The target is a bacterial response regulatory domain-containing protein.

Target sequence: MHVLIADDDHVTVQLLSSVLKASGFELTIARDAMQAVMMAMRNPPDAVILDIGMPGGSGLQVLERLKASTKTNAVPVIVVTALTDPALPRKAAALGADEFFTKPIALDRLRSALDRLLGKSPPAEPGHERDRD

Starting minibinder sequence: SYEDELEDAIDSGDYESVKEAVREEMTRDELKEYVLAAMRDRGFGDDEELADRLVDEGFDEYVDLFIDYMREKLANQ

Modelled complex:
Amino acid sequence: MHVLIADDDHVTVQLLSSVLKASGFELTIARDAMQAVMMAMRNPPDAVILDIGMPGGSGLQVLERLKASTKTNAVPVIVVTALTDPALPRKAAALGADEFFTKPIALDRLRSALDRLLGKSPPAEPGHERDRD
Amino acid sequence: SYEDELEDAIDSGDYESVKEAVREEMTRDELKEYVLAAMRDRGFGDDEELADRLVDEGFDEYVDLFIDYMREKLANQ
């Protein structure tokens, strides 16, 4: 499973990377909006964790572009932000965000939301579970 | 203190030598405290079990993170 982290704060990126790599995810790191869009289009990830607090107000543009492209519109996007503008959850939802979290948020809760959006239960191979009964 | 050493390194521009000295001097318990502080400052709360795991599994990477974290804090003074 491949996750794109779009965040310009390298402390945040290191913390997220440590948690997600320990969960077995492969990671791509984008430090600005252009990188995030280019990397997702070139190699569509299985999910995106997006900080919309990046300078220049570019985070919602990343969300909008990813949801507008047939290459990436089905990719789950989790928005995580320190911004407390009460209009942001509604704006992000209207643009297609699959989850929206205002910090503070425990890293384990963020990982659990990612697992849920990716359908992470034990692998359900055809005929594996309950195939003998 | 590590703050004094890093402040001098910023002033002198000899950052790699000071990073190496910090790596030799940093204890696990000191590093854990700084990882917890970084988690709080970035809005992830503090999770002592996670901090233990991060320090144990990525000590050198987290020493480098500490140095960057302290440089940022000193720049905001």

Every structure and binding effect described here was predicted by computation, not measured.

The first mutant changed the binder's alanine 37 to glutamate, phenylalanine 44 to tyrosine and glutamate 61 to aspartate. It was predicted to perform far worse than the parent sequence. Phe44, in a loop, had lain against target Thr12, Leu15, Lys103, Ile105 and Leu107, while the other two positions contributed little contact. The mutant could not be placed reliably on the target, leaving the cause unresolved.

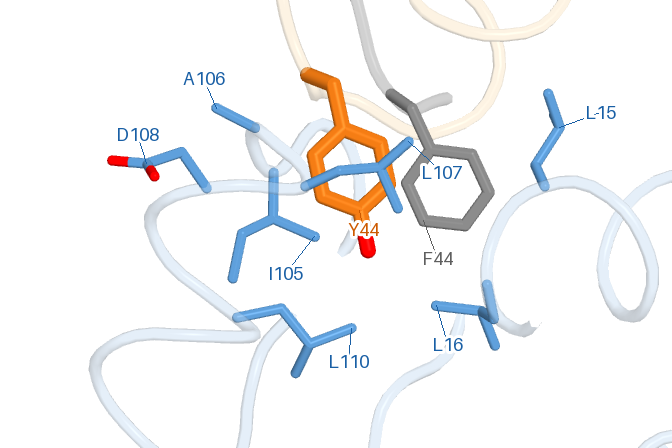
Phenylalanine 44 to tyrosine, overlaid on the parent's pose near target Leu15, Ile105 and Leu107, with the old side chain gray, the new one orange and target residues blue. Each close-up shows one of several predicted models, with close polar atoms joined by dashes; the text goes by what most predictions agree on, which may be fewer bonds.

For phenylalanine 44 to alanine, glutamate 61 to aspartate and aspartate 68 to isoleucine, the predicted outcome was a large loss of affinity. Again no dependable binding mode emerged. Removing the ring plausibly emptied a largely hydrophobic site, although both mutants so far also shared Asp61.

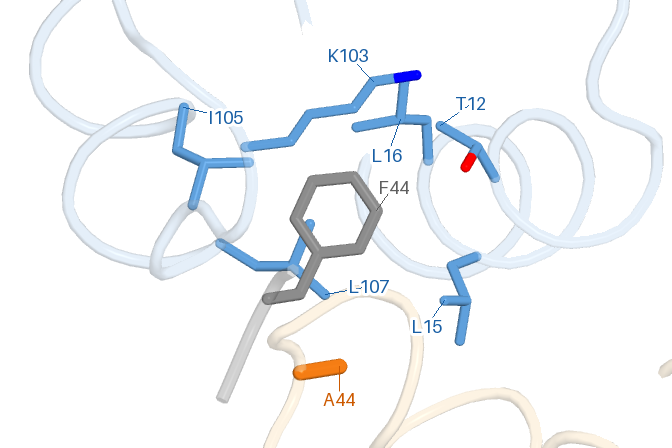
Phenylalanine 44 to alanine, with target Leu15, Leu16, Ile105 and Leu107.

Glycine 58 to asparagine appeared to improve modelled binding. This loop position had made no lasting contact, and the new side chain reached target Ser18, perhaps extending the edge of the interface. The mutant became the parent sequence.

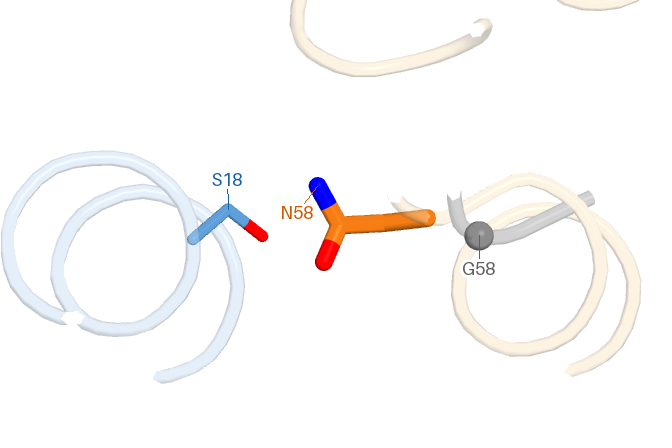
Glycine 58 to asparagine, with target Ser18.

The mutant with arginine 28 to lysine, glycine 45 to phenylalanine and aspartate 68 to leucine was predicted to perform worse than the parent sequence. None of these positions had held a contact. Phe45 now covered target Pro104, Ile105 and Ala106, with a backbone hydrogen bond to Ile105, and Leu68 met target His10. These gains did not explain the decline.

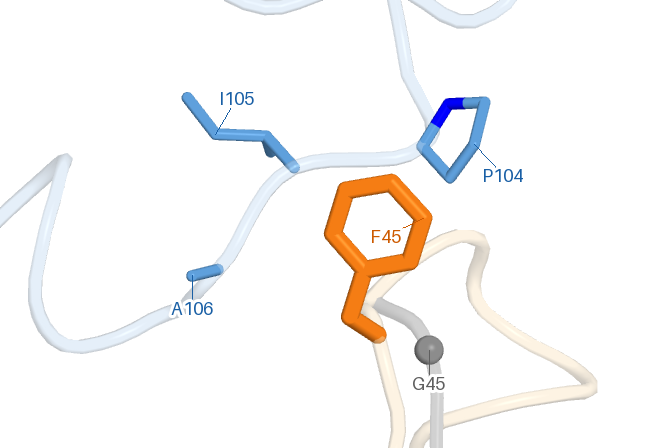
Glycine 45 to phenylalanine, with target Pro104, Ile105 and Ala106.

Arginine 42 to lysine, tyrosine 62 to methionine and aspartate 68 to leucine gave a predicted gain of affinity. Lys42, in helix 3, preserved the salt bridge to target Asp9 and the backbone hydrogen bond to target Lys103. In helix 5, Met62 gave up the tyrosine's hydrogen bonds to target Gln14 and Ser18, but binder Glu61 gained a backbone hydrogen bond with Gln14, and Leu68 settled against target His10 and Gln14. No replacement could be credited alone, and all three were carried forward.

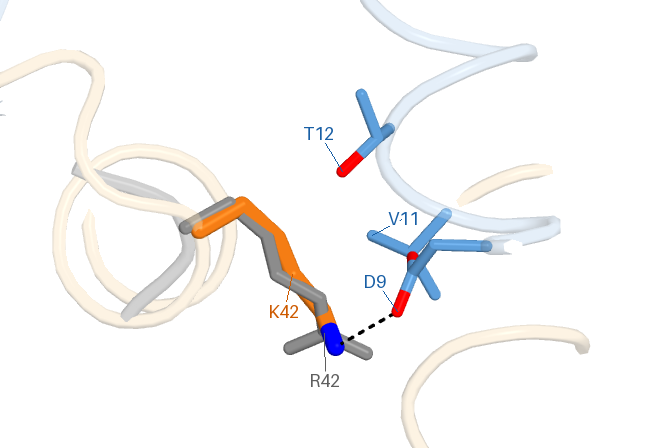
Arginine 42 to lysine, with target Asp9, Val11 and Thr12.

Lysine 42 to asparagine appeared to impair modelled binding. The shorter, neutral side chain hydrogen-bonded to target Thr12 but lost the salt bridge to Asp9. The charge pair was probably worth more than the new bond.

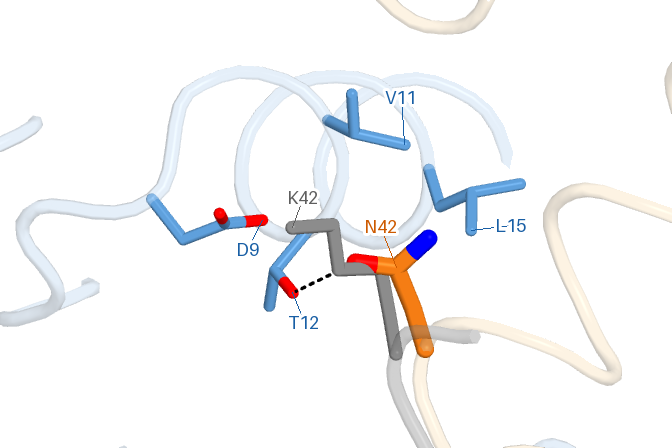
Lysine 42 to asparagine, with target Asp9, Val11 and Thr12.

With tyrosine 2 to leucine, aspartate 11 to methionine and glycine 45 to phenylalanine, the binder was predicted to perform on par with the parent sequence. The two helix 1 positions stayed off the interface. Phe45 again covered target Pro104 to Ala106, where glycine had only grazed Pro104, but with no net benefit. The parent was retained.

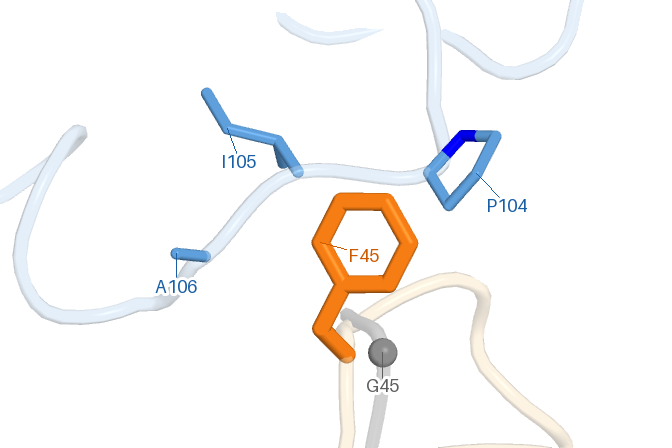
Glycine 45 to phenylalanine, with target Pro104, Ile105 and Ala106.

For lysine 42 to arginine, glutamate 61 to aspartate and leucine 65 to phenylalanine, the prediction was a large loss of affinity. Arg42 kept the salt bridge, and Phe65 met the same target residues as leucine: Val11, Gln14 and Leu15. Asp61, one carbon shorter, lost the hydrogen bonds to target Gln14 and Ser18. Lost reach or the bulkier ring could have been responsible.

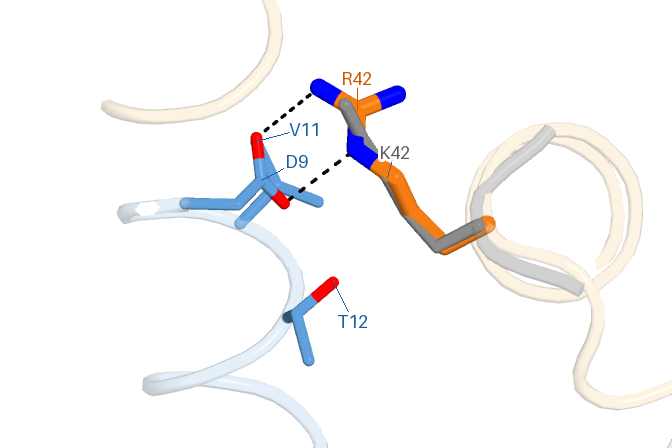
Lysine 42 to arginine, with target Asp9, Val11 and Thr12.

Methionine 39 to tyrosine appeared to impair modelled binding severely. Both side chains rested on target Leu15 and Leu107 from helix 3, but binder Leu50 lost its contact with target Val19. The rigid ring probably fitted this hydrophobic patch less well than flexible methionine.

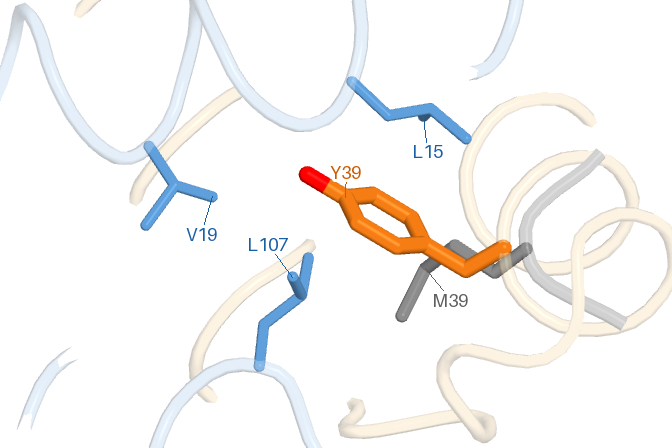
Methionine 39 to tyrosine, with target Leu15, Val19 and Leu107.

The mutant combining leucine 50 to phenylalanine, asparagine 58 to aspartate and tyrosine 69 to alanine was predicted to perform far worse than the parent sequence. Phe50, in helix 4, kept leucine's contacts with target Val19 and Leu107. Position 58 now held no contact in either parent or mutant. Ala69 withdrew almost entirely from target Val11, so lost cover there or crowding at position 50 may have contributed.

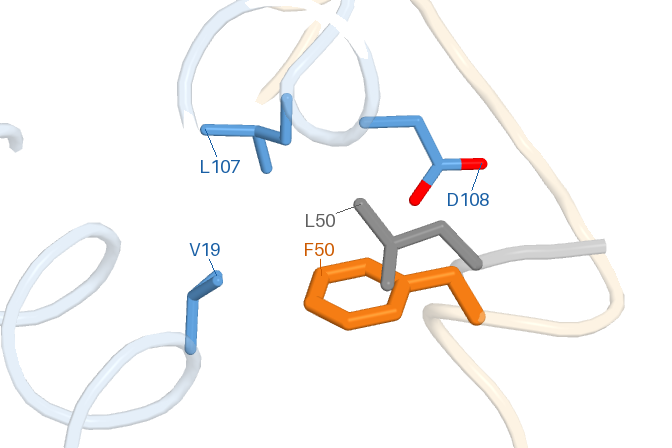
Leucine 50 to phenylalanine, with target Val19, Leu107 and Asp108.

Phenylalanine 44 to tyrosine, made alone, gave essentially no change in predicted affinity. The ring lost target Leu15, reached Val80 and kept its other contacts. The site evidently tolerated a hydroxyl, suggesting that the first mutant's trouble involved its other replacements or its earlier parent. Phe44 was retained.

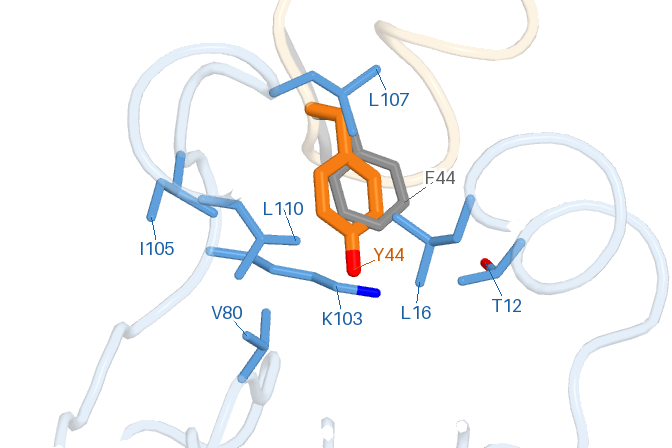
Phenylalanine 44 to tyrosine, with target Leu16, Val80, Ile105 and Leu107.

Glycine 43 to alanine, aspartate 47 to leucine and asparagine 58 to methionine appeared to impair modelled binding greatly. Leu47 removed a charge repulsion with target Asp108 and met Leu107, while Met58 reached target Ser18, Lys21 and Ala22. However, Ala43 lost glycine's backbone hydrogen bond to target Ile105, and binder Lys42 lost its bond to target Lys103. The loop may have needed a conformation that glycine adopts most easily.

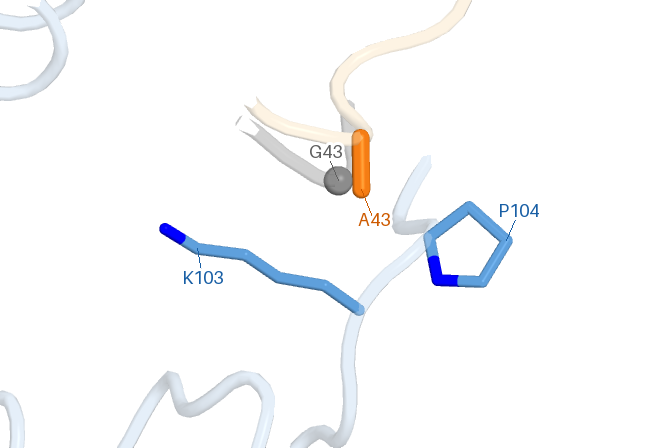
Glycine 43 to alanine, with target Lys103 and Pro104.

With lysine 42 to arginine, leucine 65 to phenylalanine and leucine 68 to glutamate, the binder was predicted to perform far worse than the parent sequence. Arg42 again preserved its contacts, but positions 65 and 68 both let go of target Gln14, and binder Glu61 lost its bond to that residue. Helix 5 seemed to sit less closely.

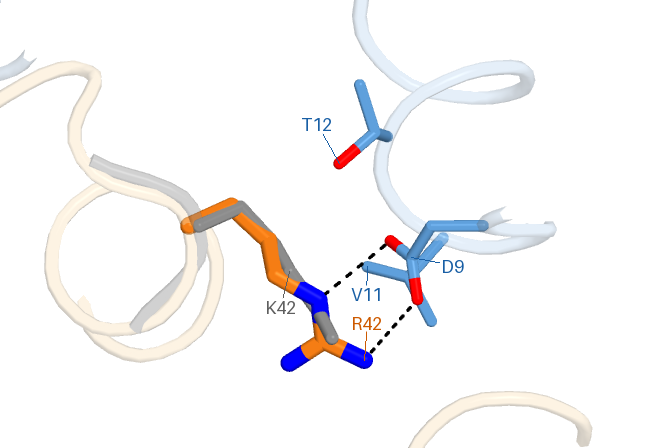
Lysine 42 to arginine, with target Asp9, Val11 and Thr12.

For methionine 62 to glutamine, leucine 65 to histidine and glutamate 72 to tyrosine, the predicted outcome was a large loss of affinity. Gln62 gained a hydrogen bond to target Ser18, and Tyr72 removed a repulsion with target Asp9. His65, however, abandoned target Val11 and Leu15, and binder Glu61 again lost its bond to Gln14. The polar gains probably could not make up for the lost hydrophobic contact.

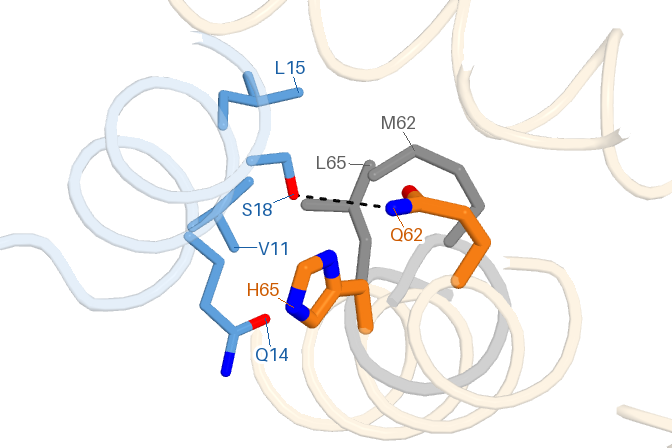
Leucine 65 to histidine and methionine 62 to glutamine, with target Val11, Gln14, Leu15 and Ser18.

Tyrosine 2 to leucine, arginine 28 to lysine and glycine 45 to phenylalanine appeared to improve modelled binding. Only Phe45 touched the target, lying over Pro104 to Ala106 and making the backbone bond to Ile105. That nonpolar stretch plausibly suited a ring, but the same contacts had accompanied worse and unchanged outcomes, so they did not explain the gain alone. This mutant became the parent sequence.

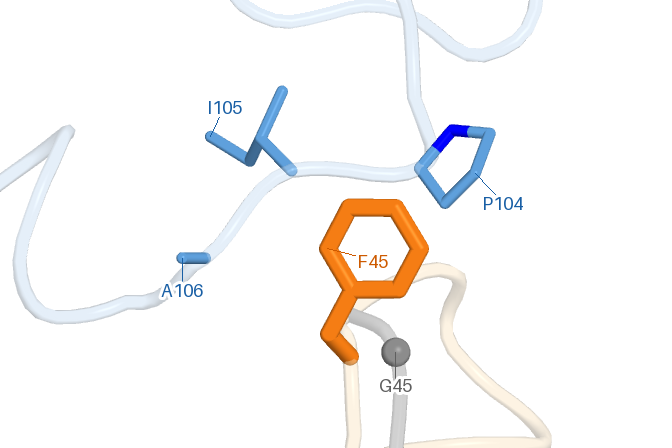
Glycine 45 to phenylalanine, with target Pro104, Ile105 and Ala106.

The mutant with phenylalanine 44 to leucine, phenylalanine 45 to tyrosine and leucine 65 to phenylalanine was predicted to perform far worse than the parent sequence. Tyr45 and Phe65 kept their predecessors' contacts, but Leu44 retained only target Leu15 and Leu107. Binder Met39 lost both its contacts, and Lys42 its backbone bond. Leucine was probably too small to anchor the loop, though Phe65 was also suspect.

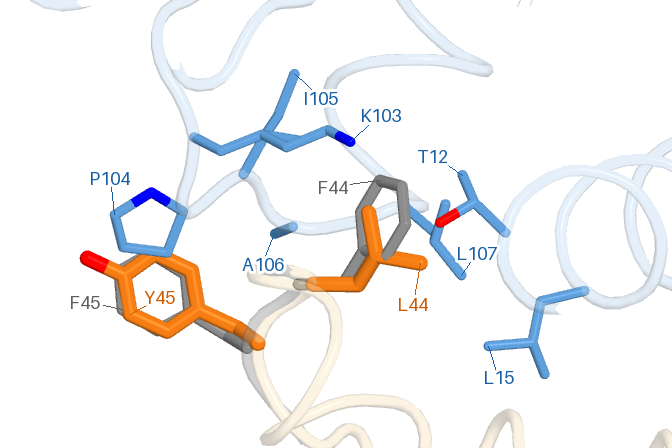
Phenylalanine 44 to leucine and phenylalanine 45 to tyrosine, with target Leu15, Pro104, Ile105 and Leu107.

Glutamate 61 to aspartate, methionine 62 to tyrosine and tyrosine 69 to arginine gave a large predicted loss of affinity. Tyr62 recovered its hydrogen bonds to target Gln14 and Ser18, and Arg69 still met target Val11. Yet Asp61 lost its bond to Gln14, while binder Leu65 and Leu68 lost target Leu15 and Gln14, respectively. The restored tyrosine may have come at its neighbours' expense.

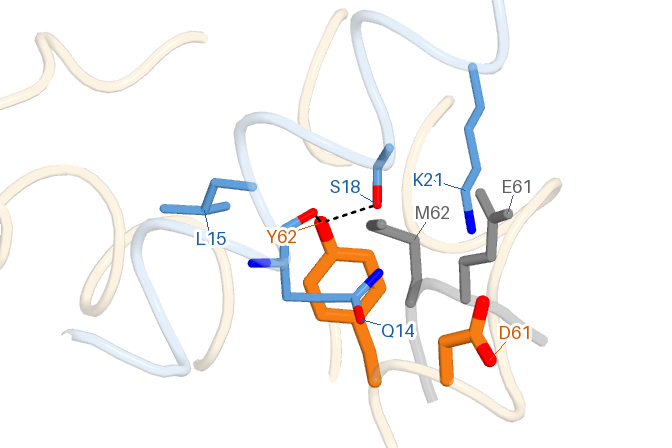
Methionine 62 to tyrosine and glutamate 61 to aspartate, with target Gln14, Leu15 and Ser18.

Glycine 43 to serine, leucine 68 to phenylalanine and tyrosine 69 to alanine appeared to impair modelled binding severely. Like alanine before it, Ser43 lost the backbone bond to target Ile105, and binder Phe44 slipped off target Leu15. Phe68 traded target Gln14 for Val11, which Ala69 no longer reached. Either the loop or helix 5 could have accounted for the loss.

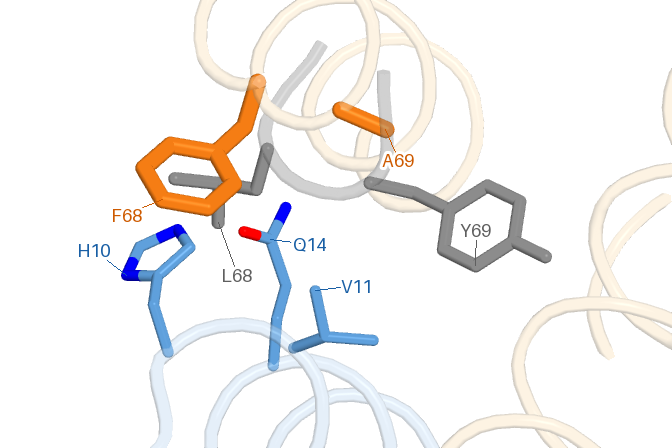
Leucine 68 to phenylalanine and tyrosine 69 to alanine, with target His10, Val11 and Gln14.

The tyrosine 34 to lysine mutant was predicted to perform worse than the parent sequence. Neither side chain at this helix 3 position held a target contact, so the interface offered no explanation. Tyrosine may have supported the binder's own fold.

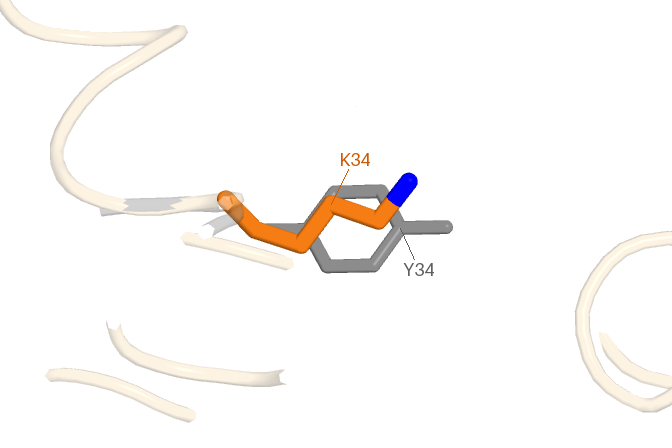
Tyrosine 34 to lysine, with no target residue close enough to be drawn.

The best design was therefore the parent sequence carrying Leu2, Lys28, Lys42, Phe45, Asn58, Met62 and Leu68. It was predicted to bind far better than the starting design, with a confidently modelled interface.

Final sequence: SLEDELEDAIDSGDYESVKEAVREEMTKDELKEYVLAAMRDKGFFDDEELADRLVDENFDEMVDLFILYMREKLANQ

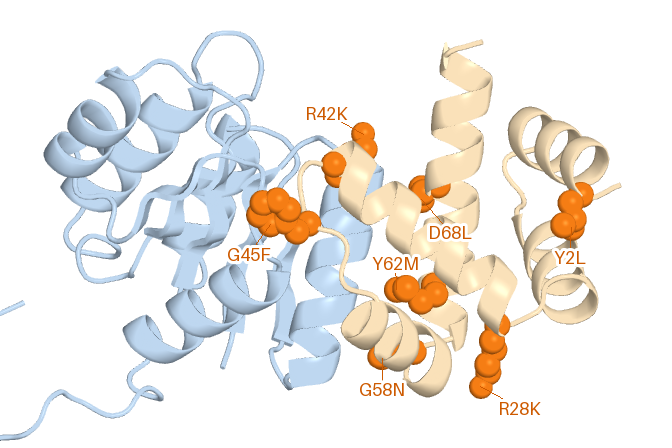
The final complex, with the target pale blue, the binder pale orange and side chains that differ from the start as orange spheres.

The predictions favored a binder that covered the target's hydrophobic patch around Leu15, Ile105 and Leu107 with phenylalanine or tyrosine at position 44, flanked by flexible Met39 and by Leu50. They favored a positive charge at 42 facing target Asp9, glycine at 43 for the backbone bond to Ile105 and, depending on the rest of the sequence, a ring at 45 over target Pro104 to Ala106. Along the target helix from His10 to Ser18, the preferred set was Leu54, Glu61, Leu65, Leu68 and Tyr69.

Single replacements argued against tyrosine at 39, asparagine at 42 and lysine at 34. Combined mutants argued, less conclusively, against any side chain at 43, a smaller one at 44, aspartate at 61, phenylalanine or histidine at 65 and alanine at 69. Binder Asp47 and Glu72 still lay near like charges on the target, and neither was ever replaced alone.